# Reading an antibody interface on a Staphylococcus restriction endonuclease

The target is a Staphylococcus restriction endonuclease, possibly one domain of it: MKNENKKIVVQAKRSSSKIGIKAVQEIYTAQRFYGADEAWIVTNSFYTKSAVELGKACSIIMKDRNTLSKWIISINPDFSNNEKCPRCNHELVVRTSKNGQFLGCSNYPNCKYTRNI

The starting binder is an antibody Fv: VH: EVQLQESGPSLVKPSQTLSLTCSVTGDSVDDDQDSWIRKFPGNKLEYMGYINYDGILHYHPSLKSRISITRDTSKNQYYLQLNSVTTEDTATYYCARGIFEYWGQGTSVTVSS VL: DIVLTQSPATLSVTPGDSVSLSCRASQSVMAMFHWYQQKSHESPRLLIKYISRSHSGIPSRFSGSGSGTDFTLSINSVETEDFGMYFCQQFWSLPYTFGGGTKLEIK

Here is the predicted structure of the unmutated complex.
């Protein structure tokens, strides 16, 4: 039985505007340079139509604001709820830091509210 | 459906500035990458430059001293200026979106005295 | 700049023939490669995207293949509407570049 170790390259993009084809090309290049089995882009924003199409063609896993929130909730069901930010009434999402997990506003970075779990 | 339409003069004198407009319908000019491309007599295509959704520009190096691409999101249009034209700038000019899935009809421009 | 060299420059065929058009890149363009058709007095039309993926509405007689630096557009059983210019294009590296074109004409 062999180890099922995967190399995954991940690019995290925090932006107030959409993410374009340049980001997809960057992660595609990184995947090939490192010989990674998978390539991911993760953003608190959304992608242009051209970026989505290119990502599909390059088999890049792309997480926008909505899909990232669903993924975080699926990892920790105890935090999956429709709780709202007390500042701006957007949903709270589970986020991870090197100090552990916390709840942050889904409208980040426009709203920087956070709370300990 | 996304549609693009070029407009502007069909004749420009040498040393003048060529100014063209691309009108976009079915999508916003700040939602993707919007480019200018030209076709010379003899059927040679040349990418000229783009303006990105966030306003970042790229110009073909051979044109960078003469080209300007701008946009107006309130009119849903983007523009080409090409300064100091010569007869070698005679071409059909196209606007195109994304990585060129959508093209305008093209507008023929002749540079002649 | 990445140079794309198309061959042949002209291809004369009879309707019903099957043909292959070649495009060679001066360096790898990975999968960032498209084929276009342009008929007289028309705008370029995207045929094949990302080397081998058919664009929406393109007849199945058009197919693309290749990798890296060597690319082929194949047309099985050419129809009269297929005559015109064919261009390859790379978008791996700026400036984006086009091939010099292949004219498909009636024999």
């Amino acid at each position: 039985m062999k180890n099922e170790n995967k190399k995954i390259v991940v690019q995290a993009k925090r932006s107030s505007s959409k993410i374009g084809i340049k980001a997809v090309q960057e992660i595609y290049t990184a995947q090939r340079f490192y010989g990674a089995d998978e390539a991911w882009i993760v953003t608190n924003s959304f992608y242009t139509k051209s970026a989505v199409e290119l990502g599909k063609a390059c088999s890049i896993i792309m997480k926008d604001r909505n899909t990232l929130s669903k993924w975080i909730i699926s990892i920790n069901p105890d935090f999956s709820n429709n709780e709202k930010c007390p500042r701006c009434n957007h949903e709270l999402v589970v986020r991870t830091s090197k100090n552990g997990q916390f709840l942050g506003c889904s409208n980040y970075p426009n709203c920087k509210y956070t709370r300990n779990i | 459906e996304v549609q693009l339409q070029e407009s502007g003069p069909s004749l420009v004198k040498p040393s003048q500035t060529l100014s063209l407009t691309c009108s976009v319908t079915g999508d916003s000019v700040d939602d993707d990458q919007d480019s200018w491309i030209r076709k010379f007599p003899g059927n040679k295509l040349e990418y000229m430059g783009y303006i990105n959704y966030d306003g970042i520009l790229h110009y073909h190096p051979s044109l960078k001293s003469r080209i300007s691409i701008t946009r107006d999101t309130s009119k849903n249009q983007y523009y080409l200026q090409l300064n100091s034209v010569t007869t070698e700038d005679t071409a059909t000019y196209y606007c195109a979106r994304g990585i060129f899935e959508y093209w305008g009809q093209g507008t023929s421009v002749t540079v002649s005295s | 700049d990445i140079v794309l060299t198309q061959s042949p420059a002209t291809l004369s065929v009879t309707p019903g023939d099957s043909v292959s058009l070649s495009c060679r890149a001066s360096q790898s363009v990975m999968a960032m490669f498209h084929w276009y058709q342009q008929k007289s007095h028309e705008s370029p039309r995207l045929l094949i995207k990302y080397i081998s993926r058919s664009h929406s509405g393109i007849p199945s007689r058009f197919s693309g293949s290749g990798s890296g630096t060597d690319f082929t557009l194949s047309i099985n059983s050419v129809e009269t509407e297929d005559f015109g210019m064919y261009f390859c294009q790379q978008f791996w590296s700026l400036p984006y570049t086009f091939g010099g074109g292949t004219k498909l004409e009636i024999k």

The site combines helical residues, including Ile21, Gln25, Tyr28, Arg32, Lys49, Ser50, Glu53, Leu54, Ala57 and Cys58, with loop residues Ser15, Ser17 to Gly20, and Thr48. Binder residues are marked HC (heavy chain) or LC (light chain) and numbered sequentially along each chain; unmarked residues belong to the target.

All structures and outcomes here are computed, and none has been measured. Each mutant is made from and compared with the baseline, the best design so far.

## Mutant 1

What happens to binding with LC Met32→Leu?

Prediction: It likely goes down, so the baseline stays. In CDR-L1, the methionine nestles against Tyr28, Leu54 and Cys58. With leucine, the complex cannot be modelled reliably. Both side chains are hydrophobic, so the shorter, branched shape may be what suits this patch poorly.

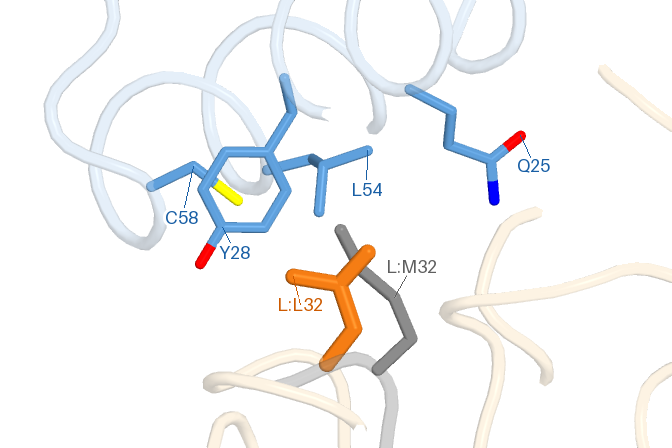
LC Met32→Leu near Gln25, Tyr28, Leu54 and Cys58, with the old side chain gray, the new one orange and target residues blue. Here and below, any dashes link polar atoms that lie close in one sampled model; the description keeps to bonds found in a majority of the models.

## Mutant 2

Does HC Asp32→Gln weaken or strengthen the binder's grip?

Prediction: It weakens it, and the mutation is dropped. This CDR-H1 aspartate hydrogen-bonds to both the backbone and side chain of Ser50. The glutamine mutant has no dependable binding orientation. A longer, neutral side chain probably cannot reproduce the carboxylate's close fit.

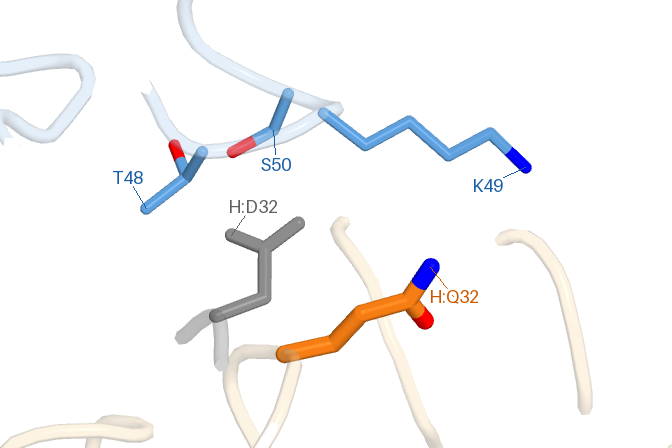
HC Asp32→Gln beside Thr48, Lys49 and Ser50.

## Mutant 3

How does the mutant with HC Tyr53→Gln and HC Glu101→Leu fare against the baseline?

Prediction: It fares better and becomes the baseline. In CDR-H3, the glutamate sat close to the like-charged Glu53; leucine rests against that residue without repelling it. In CDR-H2, glutamine keeps the tyrosine's hydrogen bond to the Lys18 backbone and its Thr48 contact, but gives up Ile19 and Gly20.

Elsewhere, HC Asp31 settles against Lys18, HC Gln33 meets Ile21, and HC Asp54 hydrogen-bonds to Ser17. Relief of repulsion is a plausible cause, though neither mutation is tested alone.

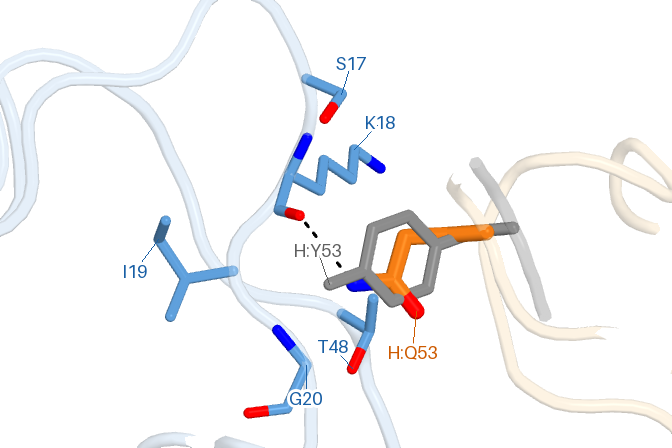
HC Tyr53→Gln with Ser17, Lys18, Ile19, Gly20 and Thr48.

## Mutant 4

What do HC Gln53→His and LC Met30→Tyr do to affinity?

Prediction: They leave it about unchanged, and neither is kept. Histidine preserves the bond to the Lys18 backbone, while tyrosine in CDR-L1 lies against Tyr28 and Arg32 as methionine did. HC Ile99 gains contact with Ser50, but the contacts just acquired by HC Asp31, HC Gln33 and HC Asp54 disappear. The rings seem to offer no net benefit.

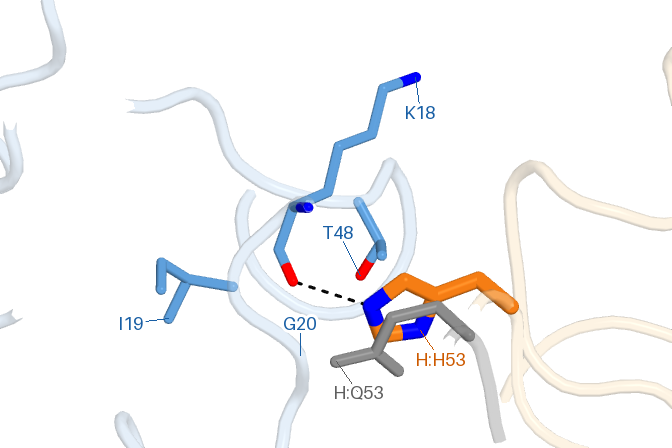
HC Gln53→His with Lys18, Ile19, Gly20 and Thr48.

## Mutant 5

What happens to binding with HC Asp27→Leu?

Prediction: It likely goes down, so the aspartate stays. It forms a salt bridge from CDR-H1 to Lys49, whereas leucine finds no lasting partner. HC Tyr102 picks up a hydrogen bond to Lys49, and HC Asp31 loses its packing against Lys18. The new bond apparently does not make up for the lost charge pair.

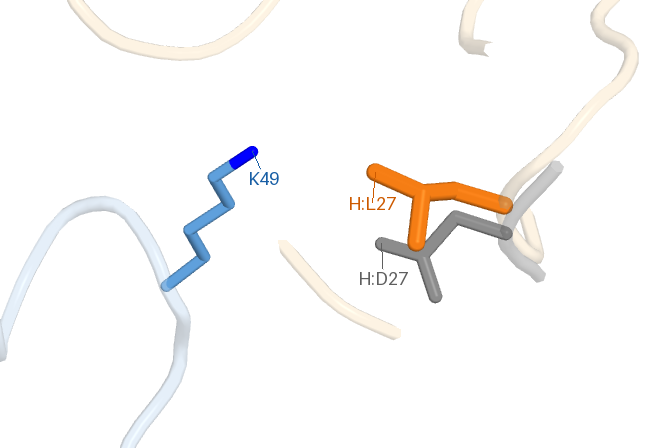
HC Asp27→Leu beside Lys49.

## Mutant 6

Do HC Asp32→Ser, LC Tyr50→Phe and LC Trp92→Gln together weaken or strengthen the grip?

Prediction: They weaken it, and all are discarded. The mutant cannot be placed on the target with confidence. It removes the carboxylate bonded to Ser50, the hydroxyl of the CDR-L2 ring covering Leu54 and Ala57, and the CDR-L3 indole against Tyr28 and Thr29. Mutant 2 makes the aspartate a suspect, but the blame cannot be divided.

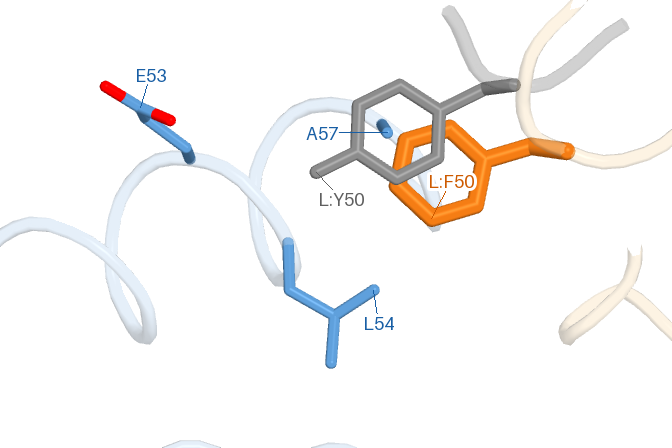
LC Tyr50→Phe with Glu53, Leu54 and Ala57.

## Mutant 7

How does HC Asp32→Asn fare against the baseline?

Prediction: It fares much worse and is rejected. No trustworthy arrangement replaces the aspartate's contacts with Thr48 and Ser50. Asparagine is nearly the same size, but loses the charge and trades an acceptor oxygen for a donor group. This suggests that the carboxylate itself matters.

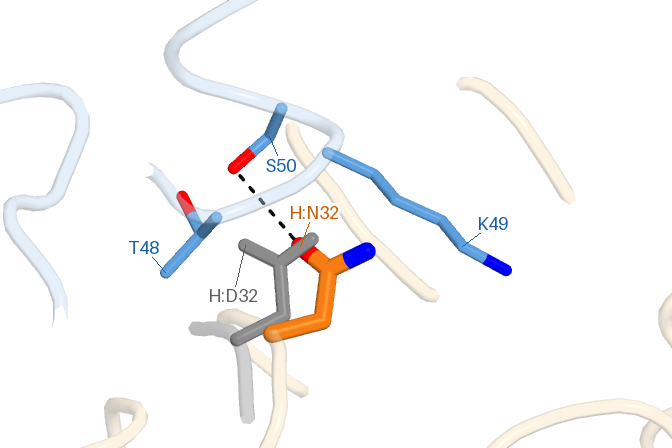
HC Asp32→Asn beside Thr48, Lys49 and Ser50.

## Mutant 8

What do HC Gln53→Val, LC Met32→Phe and LC Trp92→Tyr do to affinity?

Prediction: They leave it roughly where it was, and the baseline stands. Phenylalanine keeps the methionine's contacts with Tyr28 and Leu54 and adds Gln25. Valine cannot make the side-chain hydrogen bond to the Lys18 backbone, and tyrosine only grazes Gln25, abandoning Tyr28 and Thr29.

HC Leu101 reaches Ser50, while the contacts gained elsewhere in mutant 3 fade. Gains and losses may be cancelling.

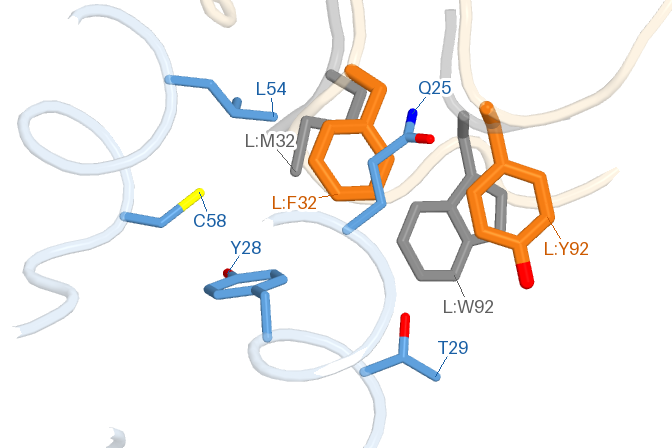
LC Met32→Phe and LC Trp92→Tyr with Gln25, Tyr28, Thr29, Leu54 and Cys58.

## Mutant 9

What happens to binding with HC Asp32→Tyr?

Prediction: It likely drops sharply, so the baseline is retained. The position of the binder becomes uncertain. Like the other replacements here, tyrosine lacks the carboxylate that engages Ser50, and its bulk may also crowd the area around Thr48.

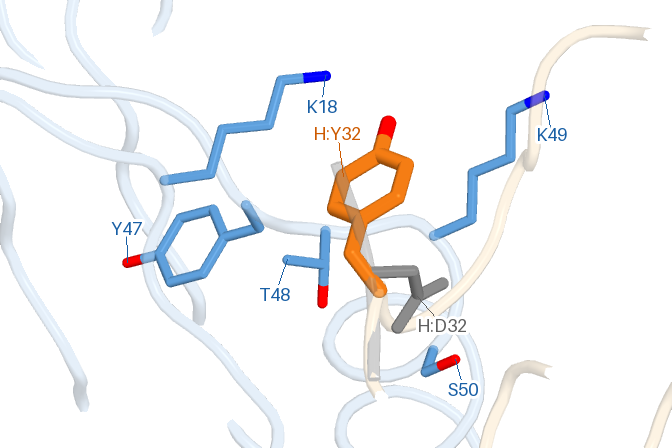
HC Asp32→Tyr laid onto the earlier design's pose, with Lys18, Tyr47, Thr48, Lys49 and Ser50.

## Mutant 10

Do HC Asp31→Gly, HC Asp32→Ser and LC Arg53→Tyr weaken or strengthen the grip?

Prediction: They weaken it greatly, and none is kept. The original residues supply a salt bridge to Lys18, the hydrogen bonds to Ser50 and, from CDR-L2, a hydrogen bond to the Ala57 backbone. The mutant yields no convincing complex. Losing HC Asp32 could be enough, so this says little about the other positions.

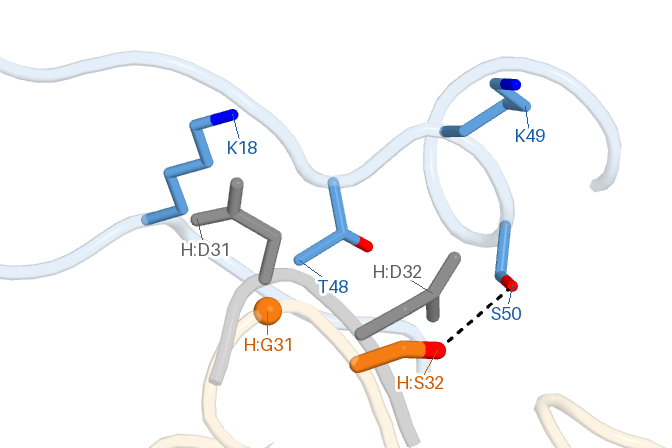
HC Asp31→Gly and HC Asp32→Ser with Lys18, Thr48, Lys49 and Ser50.

## Mutant 11

How does the combination of HC Ile99→Thr, LC Ala31→Phe and LC Met32→Phe fare?

Prediction: It fares better, and all three enter the baseline. Where alanine merely brushed Tyr28, LC Phe31 spans Tyr28, Ala57 and Cys58. LC Phe32 again adds Gln25 to its contacts with Tyr28 and Leu54. Meanwhile, threonine in CDR-H3 loosens the contact with Ile21, and LC Trp92 leaves Thr29.

The neighbouring rings plausibly cover this largely nonpolar helical surface more fully, although no mutant isolates their contribution.

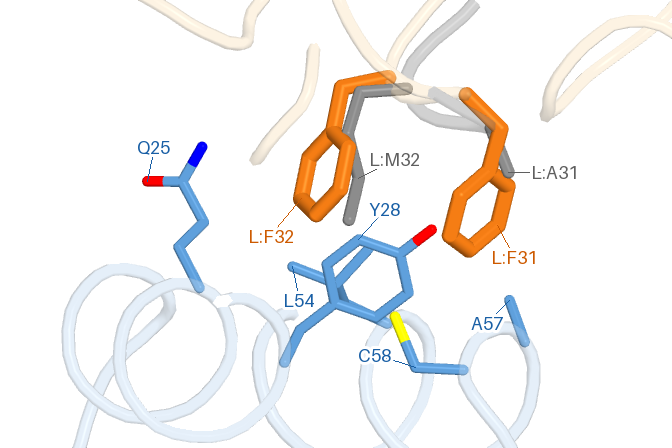
LC Ala31→Phe and LC Met32→Phe with Gln25, Tyr28, Leu54, Ala57 and Cys58.

## Mutant 12

What do HC Asp27→Val, LC Lys49→Arg and LC Tyr50→Ser do to affinity?

Prediction: They lower it substantially and are set aside. Arginine preserves the framework salt bridge to Glu53, but valine loses the one to Lys49, and serine hardly reaches Leu54 and Ala57, which tyrosine covered.

HC Asp31 and HC Asp32 also sit less snugly against Lys18 and Ser50. New contacts from HC Leu101 to Ser50 and HC Tyr102 to Lys49 apparently cannot compensate.

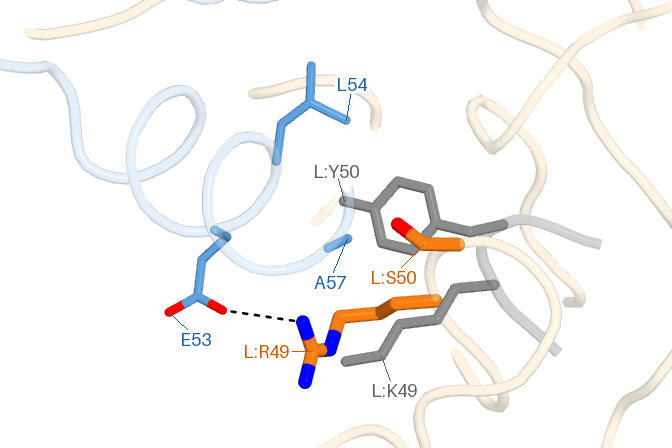
LC Lys49→Arg and LC Tyr50→Ser with Glu53, Leu54 and Ala57.

## Mutant 13

What happens to binding with HC Gly98→Leu, HC Leu101→Phe and LC Tyr50→Lys?

Prediction: It likely falls steeply, leaving the baseline in place. No reliable binding mode emerges. Glycine lay at the edge of Ser50 and leucine against Glu53, so larger residues may crowd CDR-H3. Lysine also puts a charge where a ring covered Leu54 and Ala57. Any of these could be responsible.

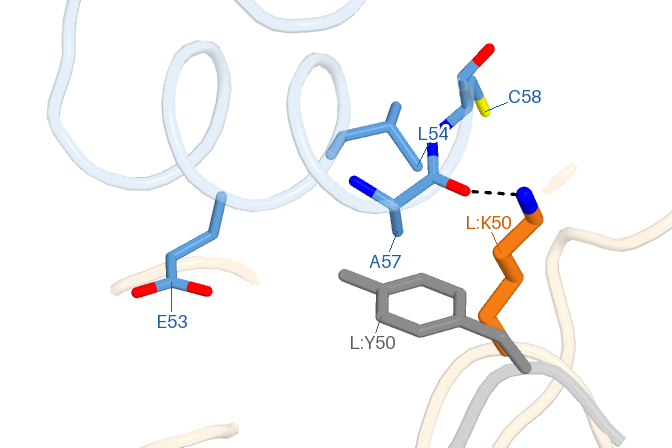
LC Tyr50→Lys with Glu53, Leu54, Ala57 and Cys58.

## Mutant 14

Does LC Met30→Asp weaken or strengthen the grip?

Prediction: It strengthens it, giving a new baseline. Methionine simply rested against Tyr28 and Arg32. Aspartate stays against Tyr28, hydrogen-bonds to it and forms a salt bridge with Arg32. As the only mutation, it earns the credit, probably because it answers polar groups that methionine, and tyrosine in mutant 4, left unpaired.

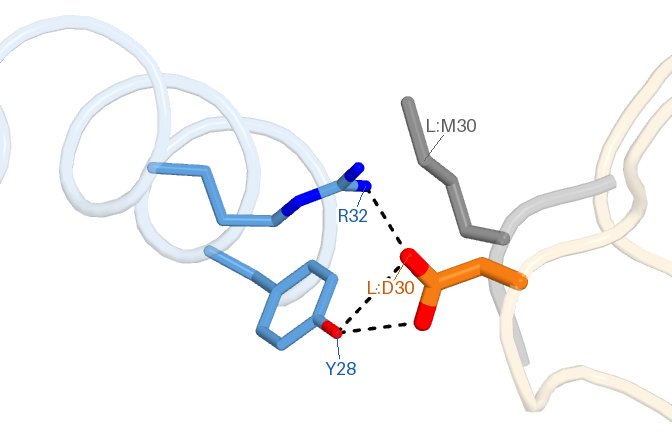
LC Met30→Asp beside Tyr28 and Arg32.

## Mutant 15

How does HC Asp31→Gln fare against the baseline?

Prediction: It fares about equally, and the aspartate is retained. Glutamine remains against Lys18 and replaces the salt bridge with a hydrogen bond. A neutral polar partner seems sufficient here, unlike at neighbouring HC Asp32.

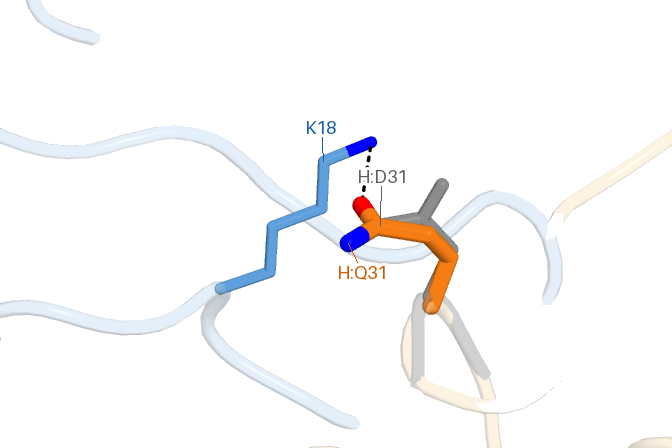
HC Asp31→Gln beside Lys18.

## Mutant 16

What do HC Asp54→Glu, LC Ile51→Ala and LC Tyr96→Arg do to affinity?

Prediction: They raise it, and all are carried forward. In CDR-H2, glutamate loses the hydrogen bond to Ser17 and only skims Ser15 and Ser17. LC position 51 in CDR-L2 makes no persistent contact either way, and LC position 96 in CDR-L3 stays marginally in touch with Ile21. HC Gln33 loses its Ile21 contact. These contacts do not explain the gain.

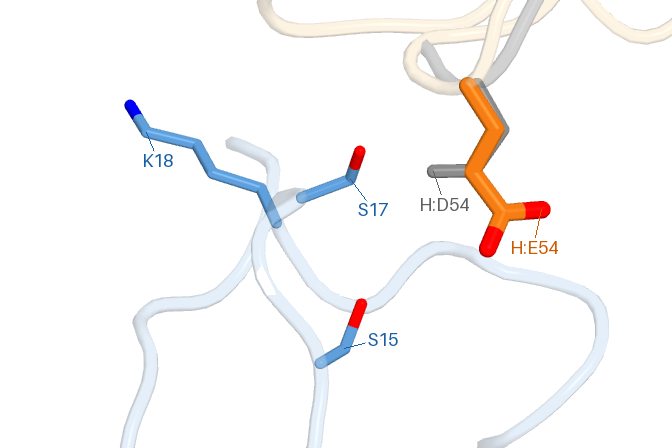
HC Asp54→Glu with Ser15, Ser17 and Lys18.

## What the target wants from a binder

The best design overall is mutant 16: VH: EVQLQESGPSLVKPSQTLSLTCSVTGDSVDDDQDSWIRKFPGNKLEYMGYINQEGILHYHPSLKSRISITRDTSKNQYYLQLNSVTTEDTATYYCARGTFLYWGQGTSVTVSS VL: DIVLTQSPATLSVTPGDSVSLSCRASQSVDFFFHWYQQKSHESPRLLIKYASRSHSGIPSRFSGSGSGTDFTLSINSVETEDFGMYFCQQFWSLPRTFGGGTKLEIK

It combines the mutations of mutants 3, 11, 14 and 16. Its interface is modelled with confidence, and it is predicted to bind far better than the starting Fv.

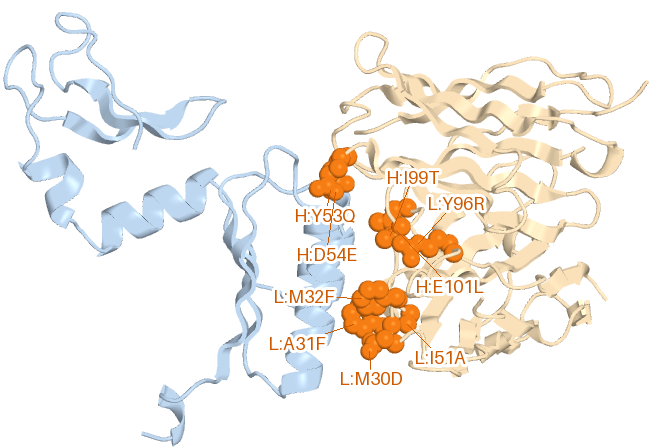
The whole final complex, with the target pale blue, the binder pale orange and side chains that differ from the start as orange spheres.

The predictions favor acidic side chains at particular places. The clearest is HC Asp32 at Ser50, where every replacement tried accompanies a loss. LC Asp30 suits Tyr28 and Arg32. HC Asp27 is also favored beside Lys49, although the final model shows contact there without the salt bridge. Lys18 accepts aspartate or glutamine at HC position 31, and its backbone bonds to HC Gln53.

Across Tyr28, Leu54, Ala57 and Cys58, the favored designs present aromatic rings: LC Phe31, Phe32, Tyr50, Phe91 and Trp92, with evidence that comes from contacts and combined mutations. Glu53 is met by positive LC Lys49 and neutral HC Leu101, and LC Arg53 bonds to the Ala57 backbone.

The predictions argue against replacing HC Asp32, putting a hydrophobic residue at HC position 27 or using leucine at LC position 32. More tentatively, they disfavor an acid facing Glu53, added bulk at HC positions 98 and 101, and removing the ring of LC Tyr50.